# Designing a minibinder for a DUF3427 protein

The target is a DUF3427 domain-containing protein from Micrococcaceae.

Target sequence: MVNGVVPFDPTNTTALLVTLEKSEKHFSPATMYKDYAISTDEFAWDSQSATTPESPTGQLFQHHEERGRRIVLFARQHRENALGPEPYMCLGTVKYISHEGSKPMHIRWSLDRPMPASMFQIAKIAS

Starting binder: MSEEDEDFLLVYFRLKKTKKGAKLEYSIRMSKNPSEKVKKEEKIVREFLRELFKKFAKEAEKER

Computed backbone of the complex, before any changes:
Amino acid sequence: MVNGVVPFDPTNTTALLVTLEKSEKHFSPATMYKDYAISTDEFAWDSQSATTPESPTGQLFQHHEERGRRIVLFARQHRENALGPEPYMCLGTVKYISHEGSKPMHIRWSLDRPMPASMFQIAKIAS
Amino acid sequence: MSEEDEDFLLVYFRLKKTKKGAKLEYSIRMSKNPSEKVKKEEKIVREFLRELFKKFAKEAEKER
Repeated sequence: MVNGVVPFDPTNTTALLVTLEKSEKHFSPATMYKDYAISTDEFAWDSQSATTPESPTGQLFQHHEERGRRIVLFARQHRENALGPEPYMCLGTVKYISHEGSKPMHIRWSLDRPMPASMFQIAKIAS
Repeated sequence: MSEEDEDFLLVYFRLKKTKKGAKLEYSIRMSKNPSEKVKKEEKIVREFLRELFKKFAKEAEKER
């Protein structure tokens, strides 16, 4: 099982794999944090619950750009459908803007390529 | 409004252990006329899948 944060050191890249489905079946009781689009080019994302701003992973997120680390965001609406695991849409490379909190960090990412309007409608917070 | 509003890159992948080691099932689909950014992203995705397979195959080999 691939978790939501996948580092690939030989290519200096980290993949963020996000499932947007907010059903009770797919979120653990430990935390109920939502990953969502703020706009077509900004995305709010929660780190794993153990990650602190001072940890190696937390520091990499904050300083990835100056370290030459690429971070690539992948999103899907559901974990699976009737045909099996649902594919991810690649939202492209992202850049760190800011964070709040610890365990988990609540991070804002800017997208280098605005997401398609259809994905934004799926990923935004419903009001 | 614009037909280019649907510029996209879809990625499916599944890693399986086999008797011989490991297998990667994947597909990559792009919009008909992908932007230069999407073309660059496709290259990154192909590197990602290759590295993911190498790591998984190496782990599967240890278990033999």

All structures and outcomes here are a model's predictions, plausible but untested by experiment.

## M1L

Does it matter if the binder's first residue, a loop methionine with no steady target contact, becomes leucine?

The calculation favors the swap, and it becomes the running best. L1 makes no steady contact either, although binder E47 now meets target T11 and binder F48 reaches target L17. Any effect is presumably indirect.

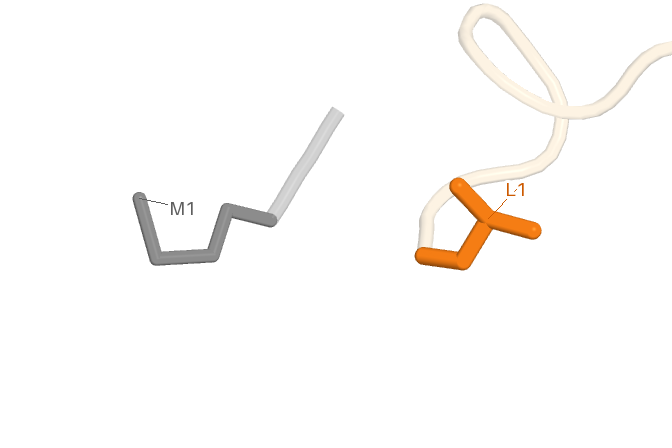
M1L, with the old side chain gray and the new one orange; target residues, blue in these close-ups, are too distant to appear. In every panel, a dashed line is a polar contact in that particular model; the text follows the consensus of the predictions, so the two can differ.

## E41P/F48I/E51I/K55P

In the binder's helix, E41 forms a salt bridge with target R113, F48 lies against target F8, A15 and L17, E51 touches target F8, and K55 hydrogen-bonds to the target's P7 backbone. What if they become two prolines and two isoleucines?

The variant ranks far worse, and the model cannot place it confidently. Proline lacks the backbone NH that a helix needs, a likely cause, though no swap is isolated.

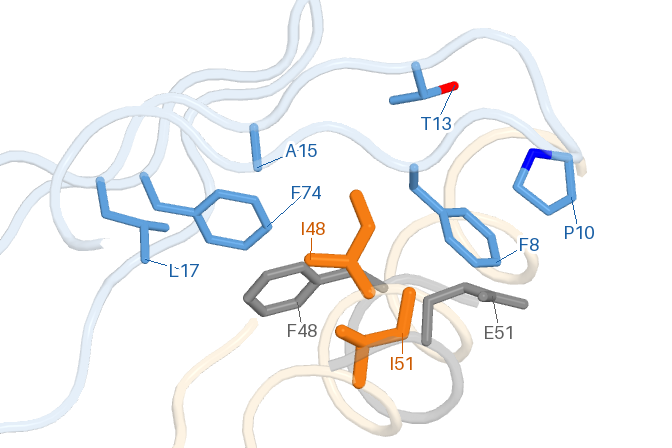
F48I and E51I beside target F8, A15, L17 and F74.

## F8R

The binder's own F8, in a loop, only grazes target M89 and P116. How does arginine fare there?

It is strongly disfavored. R8 reaches target R113, M115 and P116 and hydrogen-bonds to the P114 backbone, but binder L9 loses its backbone bond to target C90, and binder L10 leaves target M89. The new contacts seem to cost strand pairing in this sequence.

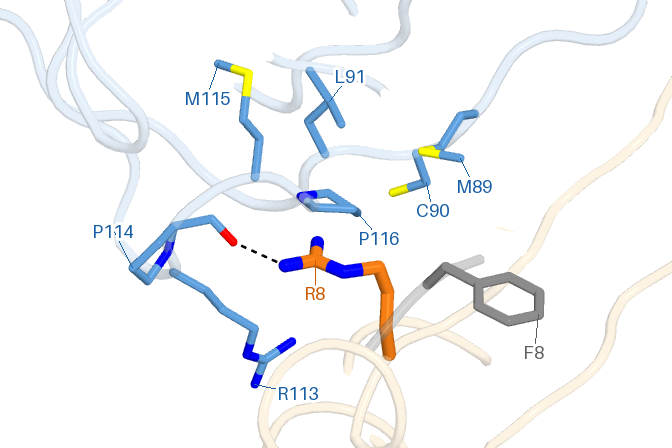
F8R with target M89, C90 and R113 through P116.

## E51K

Binder E51 rests on target F8. What does reversing its charge do?

The design ranks far worse. K51 still touches target F8 and adds T11, while binder F48 loses target L17. The helix may sit less snugly, but these small changes hardly explain so large a drop.

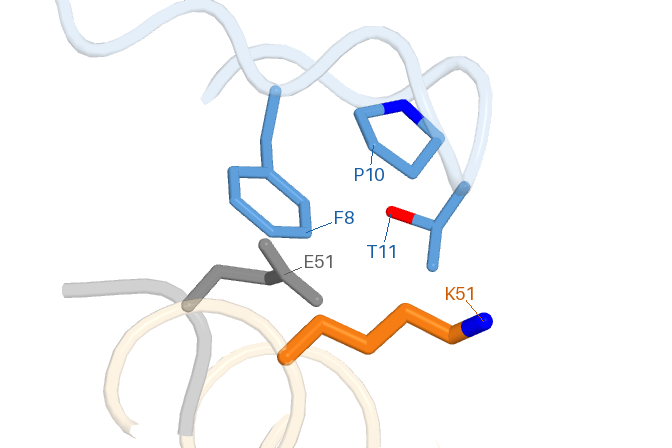
E51K near target F8, P10 and T11.

## F8S/F13I/V38E/F48W

Binder F8 skims the target, F13 leans on target Y88, V38 meets target R113, and F48 covers the patch around target A15. What happens when all four change?

The calculation heavily disfavors the set and finds no reliable placement. Tryptophan may crowd the patch, or losing the ring at 13 may hurt; this step cannot separate the causes.

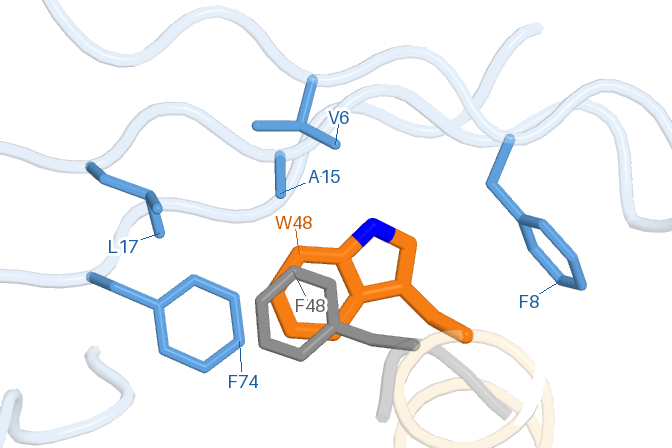
F48W among target V6, F8, A15, L17 and F74.

## Y12R

On the binder's strand, Y12 lies against target P85. How does arginine compare?

The ranking barely moves, so the running best stays. R12 hydrogen-bonds to the target's P85 backbone and rests on P87, apparently an even trade for the ring.

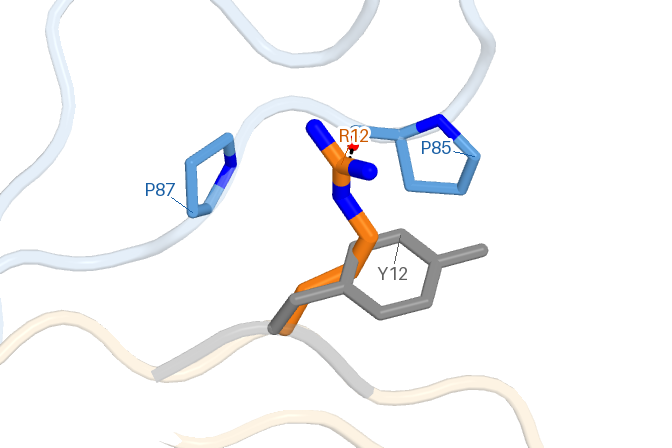
Y12R beside target P85 and P87.

## K37E

Binder K37, in the helix, hydrogen-bonds to the target's D112 backbone and touches R113. What follows if it turns acidic?

The two designs rank about level, and the swap is not kept. E37 gives up that bond and only brushes target R113, while binder E6 gains hydrogen bonds to target S118. Loss and gain may cancel.

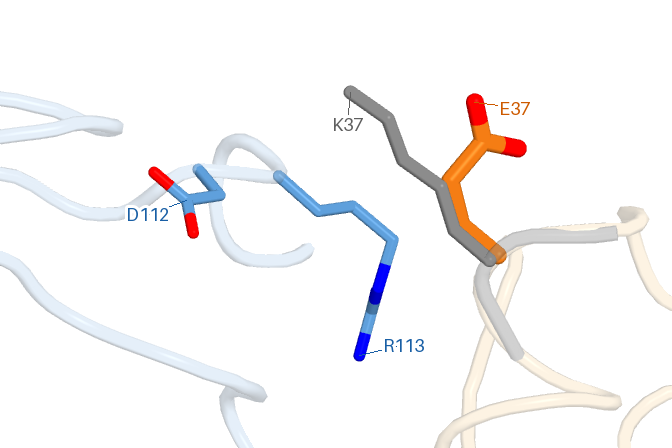
K37E next to target D112 and R113.

## L10Y/Y12F/E41Y/K55P

Binder L10 and Y12 touch target M89 and P85, E41 pairs with target R113, and K55 bonds to target P7. What do three aromatic replacements and a proline bring?

They rank far worse, with no dependable binding pose. Removing a salt bridge and putting proline in the helix are both plausible causes.

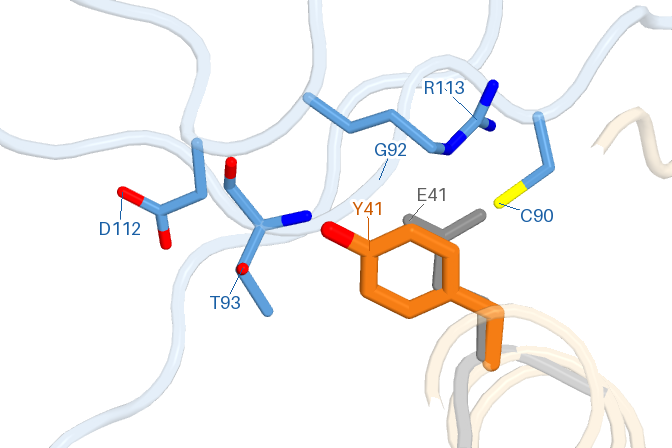
E41Y laid onto the earlier pose, near target C90, G92 and R113.

## L9F/Y12W/E41L/I44G

Binder L9 pairs backbones with target C90, while Y12, E41 and I44 meet target P85, R113 and R70, respectively. How does the interface respond to changing them together?

The result is strongly disfavored. W12 finds target P87, but positions 9, 41 and 44 all lose steady contact. Strand and helix both appear to loosen, and glycine may also destabilize the helix.

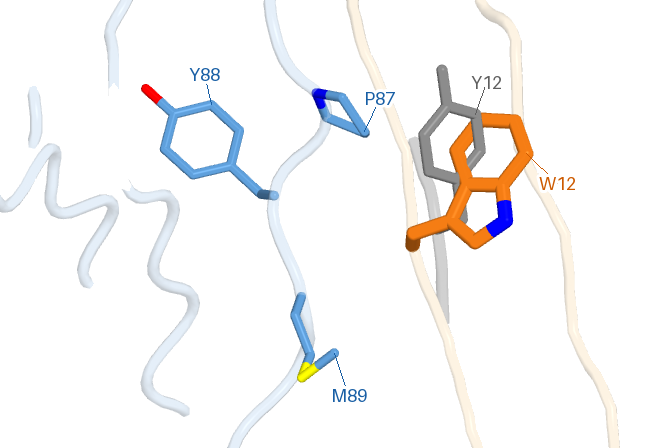
Y12W with target P87, Y88 and M89.

## L10F/S35Q/E47H/K55N

Binder L10 sits on target M89, S35 grazes target R113, E47 forms a salt bridge with target R70, and K55 bonds to target P7. Where do these four swaps leave the design?

It falls far below the running best. Binder F10 keeps target M89, but H47 lacks the salt bridge, N55 lacks the hydrogen bond, and binder D7 loses its backbone bond to target R113. These polar losses probably add up.

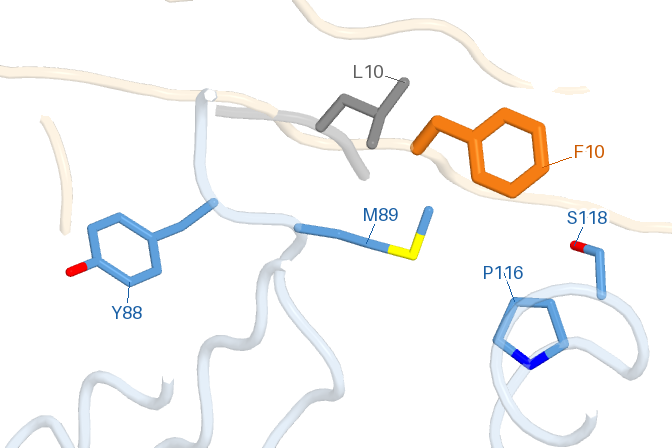
L10F near target Y88, M89, P116 and S118.

## F8Y/S35I/E47Y/K55R

Binder F8 and S35 scarcely meet the target, whereas E47 and K55 hold target R70 and P7. What comes of larger side chains at all four?

The calculation strongly disfavors them. R55 preserves the bond to target P7, but Y47 loses the salt bridge and the binder shifts. Target C90 now pairs with binder V11 instead of L9, suggesting that the strand has slipped out of register.

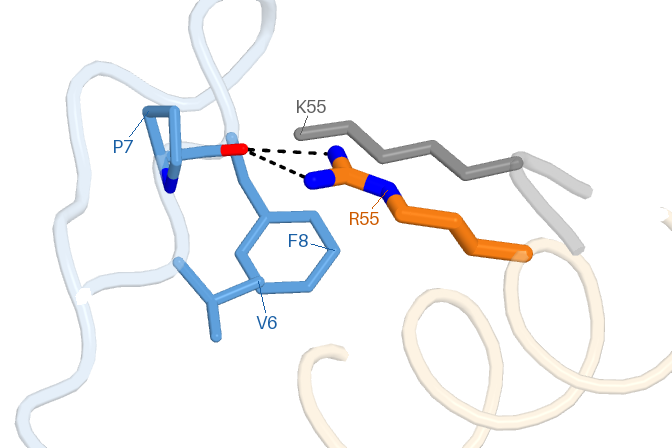
K55R beside target V6, P7 and F8.

## F8R/L9I/Y12R/K37E

Binder F8 lies lightly on target M89 and P116, L9 pairs with target C90, Y12 touches target P85, and K37 bonds to target D112. What if three earlier swaps are joined by isoleucine at 9?

This combination ranks better, and all four swaps enter the running best. Binder R8 hydrogen-bonds to the backbones of target L91 and P114, despite the like charge of target R113 nearby, and this time position 9 keeps its bond to target C90. Binder R12 bonds to target P85, and E37 touches target R113.

Isoleucine branches close to the backbone and suits strands, so it may preserve the pairing that F8R alone disrupts. E37 might also offset the added positive charge. L9I is never tested alone, so the credit belongs to the group.

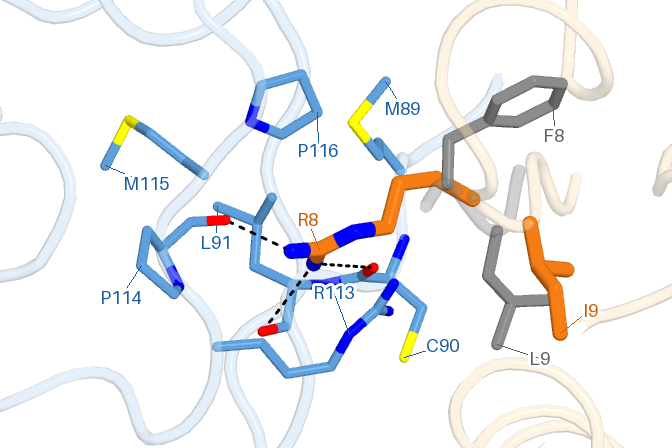
F8R and L9I with target M89, C90, L91, R113 and P114.

## S35T

Binder S35, in a loop, is just within reach of target R113. Does an added methyl group matter?

The ranking is essentially unchanged, and serine stays. T35 has no steady target contact, so this position probably contributes little.

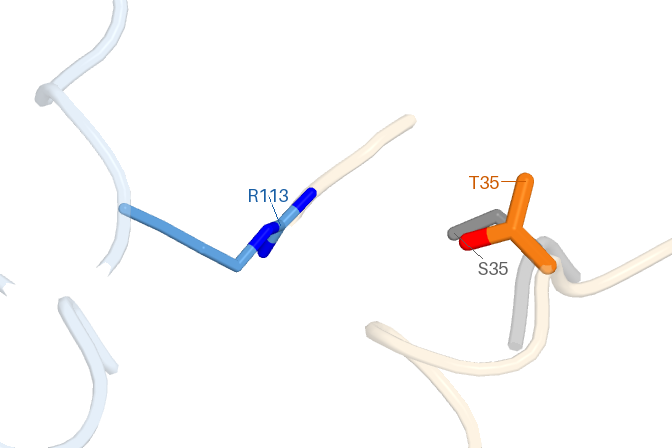
S35T near target R113.

## I9F

Binder I9 makes a backbone hydrogen bond with target C90. What does an aromatic ring do here?

It ranks far worse. F9 touches target C90 but loses the backbone bond, and binder R8 loses its bond to target L91. The ring is probably too bulky for close strand pairing, consistent with the earlier variant containing L9F.

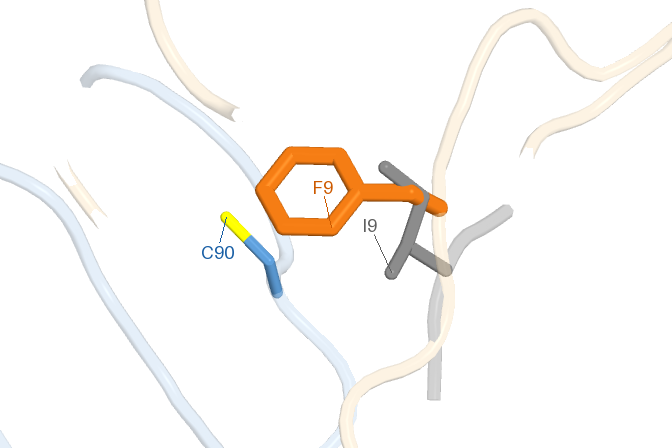
I9F against target C90.

## V11I

Binder V11 pairs backbones with target Y88 and rests on target F74. How does a slightly longer side chain perform?

The calculation has no clear preference, so valine remains. I11 keeps both contacts, though binder R14 leaves target P85. Either branched residue seems to fit.

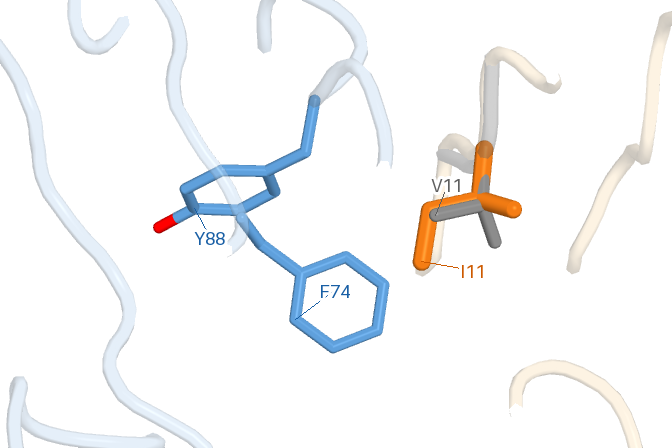
V11I with target F74 and Y88.

## F13R/V45T/E47K/K55V

Binder F13 touches target Y88, V45 meets target F74 and C90, E47 pairs with target R70, and K55 lies on target V6 and F8 while bonding to P7. What is the effect of replacing all four?

The variant is heavily disfavored, and its pose moves. Binder R13 leaves target Y88, T45 no longer reaches target C90, K47 loses the salt bridge, and V55 cannot supply lysine's hydrogen bond. Several losses likely share the blame.

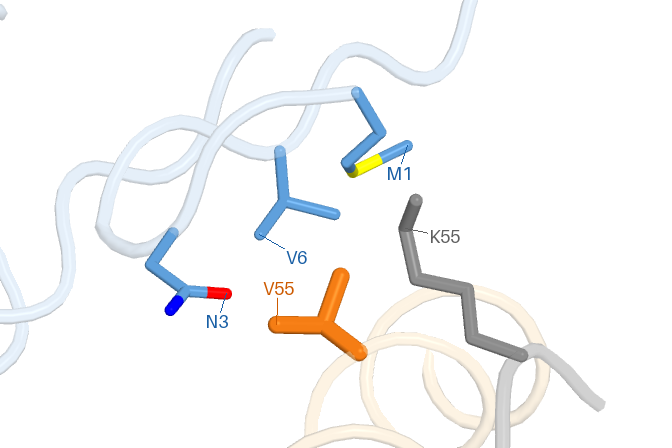
K55V near target M1, N3 and V6.

## What the target wants

The best design overall carries M1L/F8R/L9I/Y12R/K37E. It ranks far better than the start, with a confidently predicted interface.

Final binder: LSEEDEDRILVRFRLKKTKKGAKLEYSIRMSKNPSEEVKKEEKIVREFLRELFKKFAKEAEKER

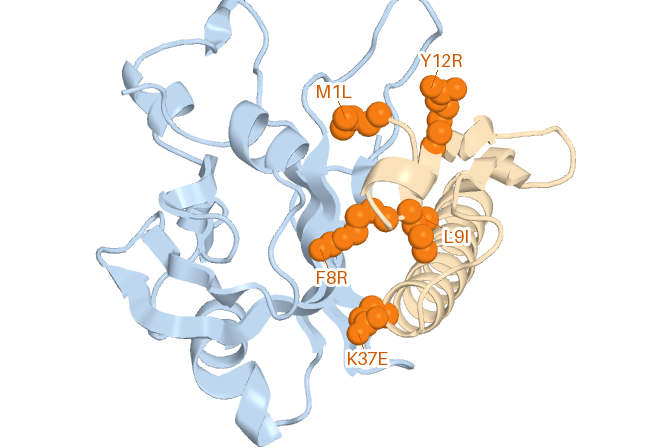
The final complex, with the target pale blue, the binder pale orange and the changed side chains as orange spheres.

The predictions favor a binder strand paired with the target's backbone at C90 and Y88, using isoleucine at 9 and valine or isoleucine at 11. Binder L10 and F13 add hydrophobic contact with target M89 and Y88. Arginine at 8 is favored only in combination, with that pairing intact, while binder positions 12, 35 and 37 tolerate the single swaps tried.

Along the binder's helix, the favored design sets hydrophobic I44, V45, F48 and L52 against the surface that includes target V72, F74, L17 and F8. Around them, acidic E41 and E47 pair with target R113 and R70, and K55 bonds to the target's P7 backbone. Evidence for these positions comes from modelled contacts and grouped swaps, so their individual importance is uncertain.

The predictions argue against phenylalanine at binder position 9, lysine at 51 and, less specifically, combinations that put proline or glycine in the helix, remove its salt bridges or shift the strand's register.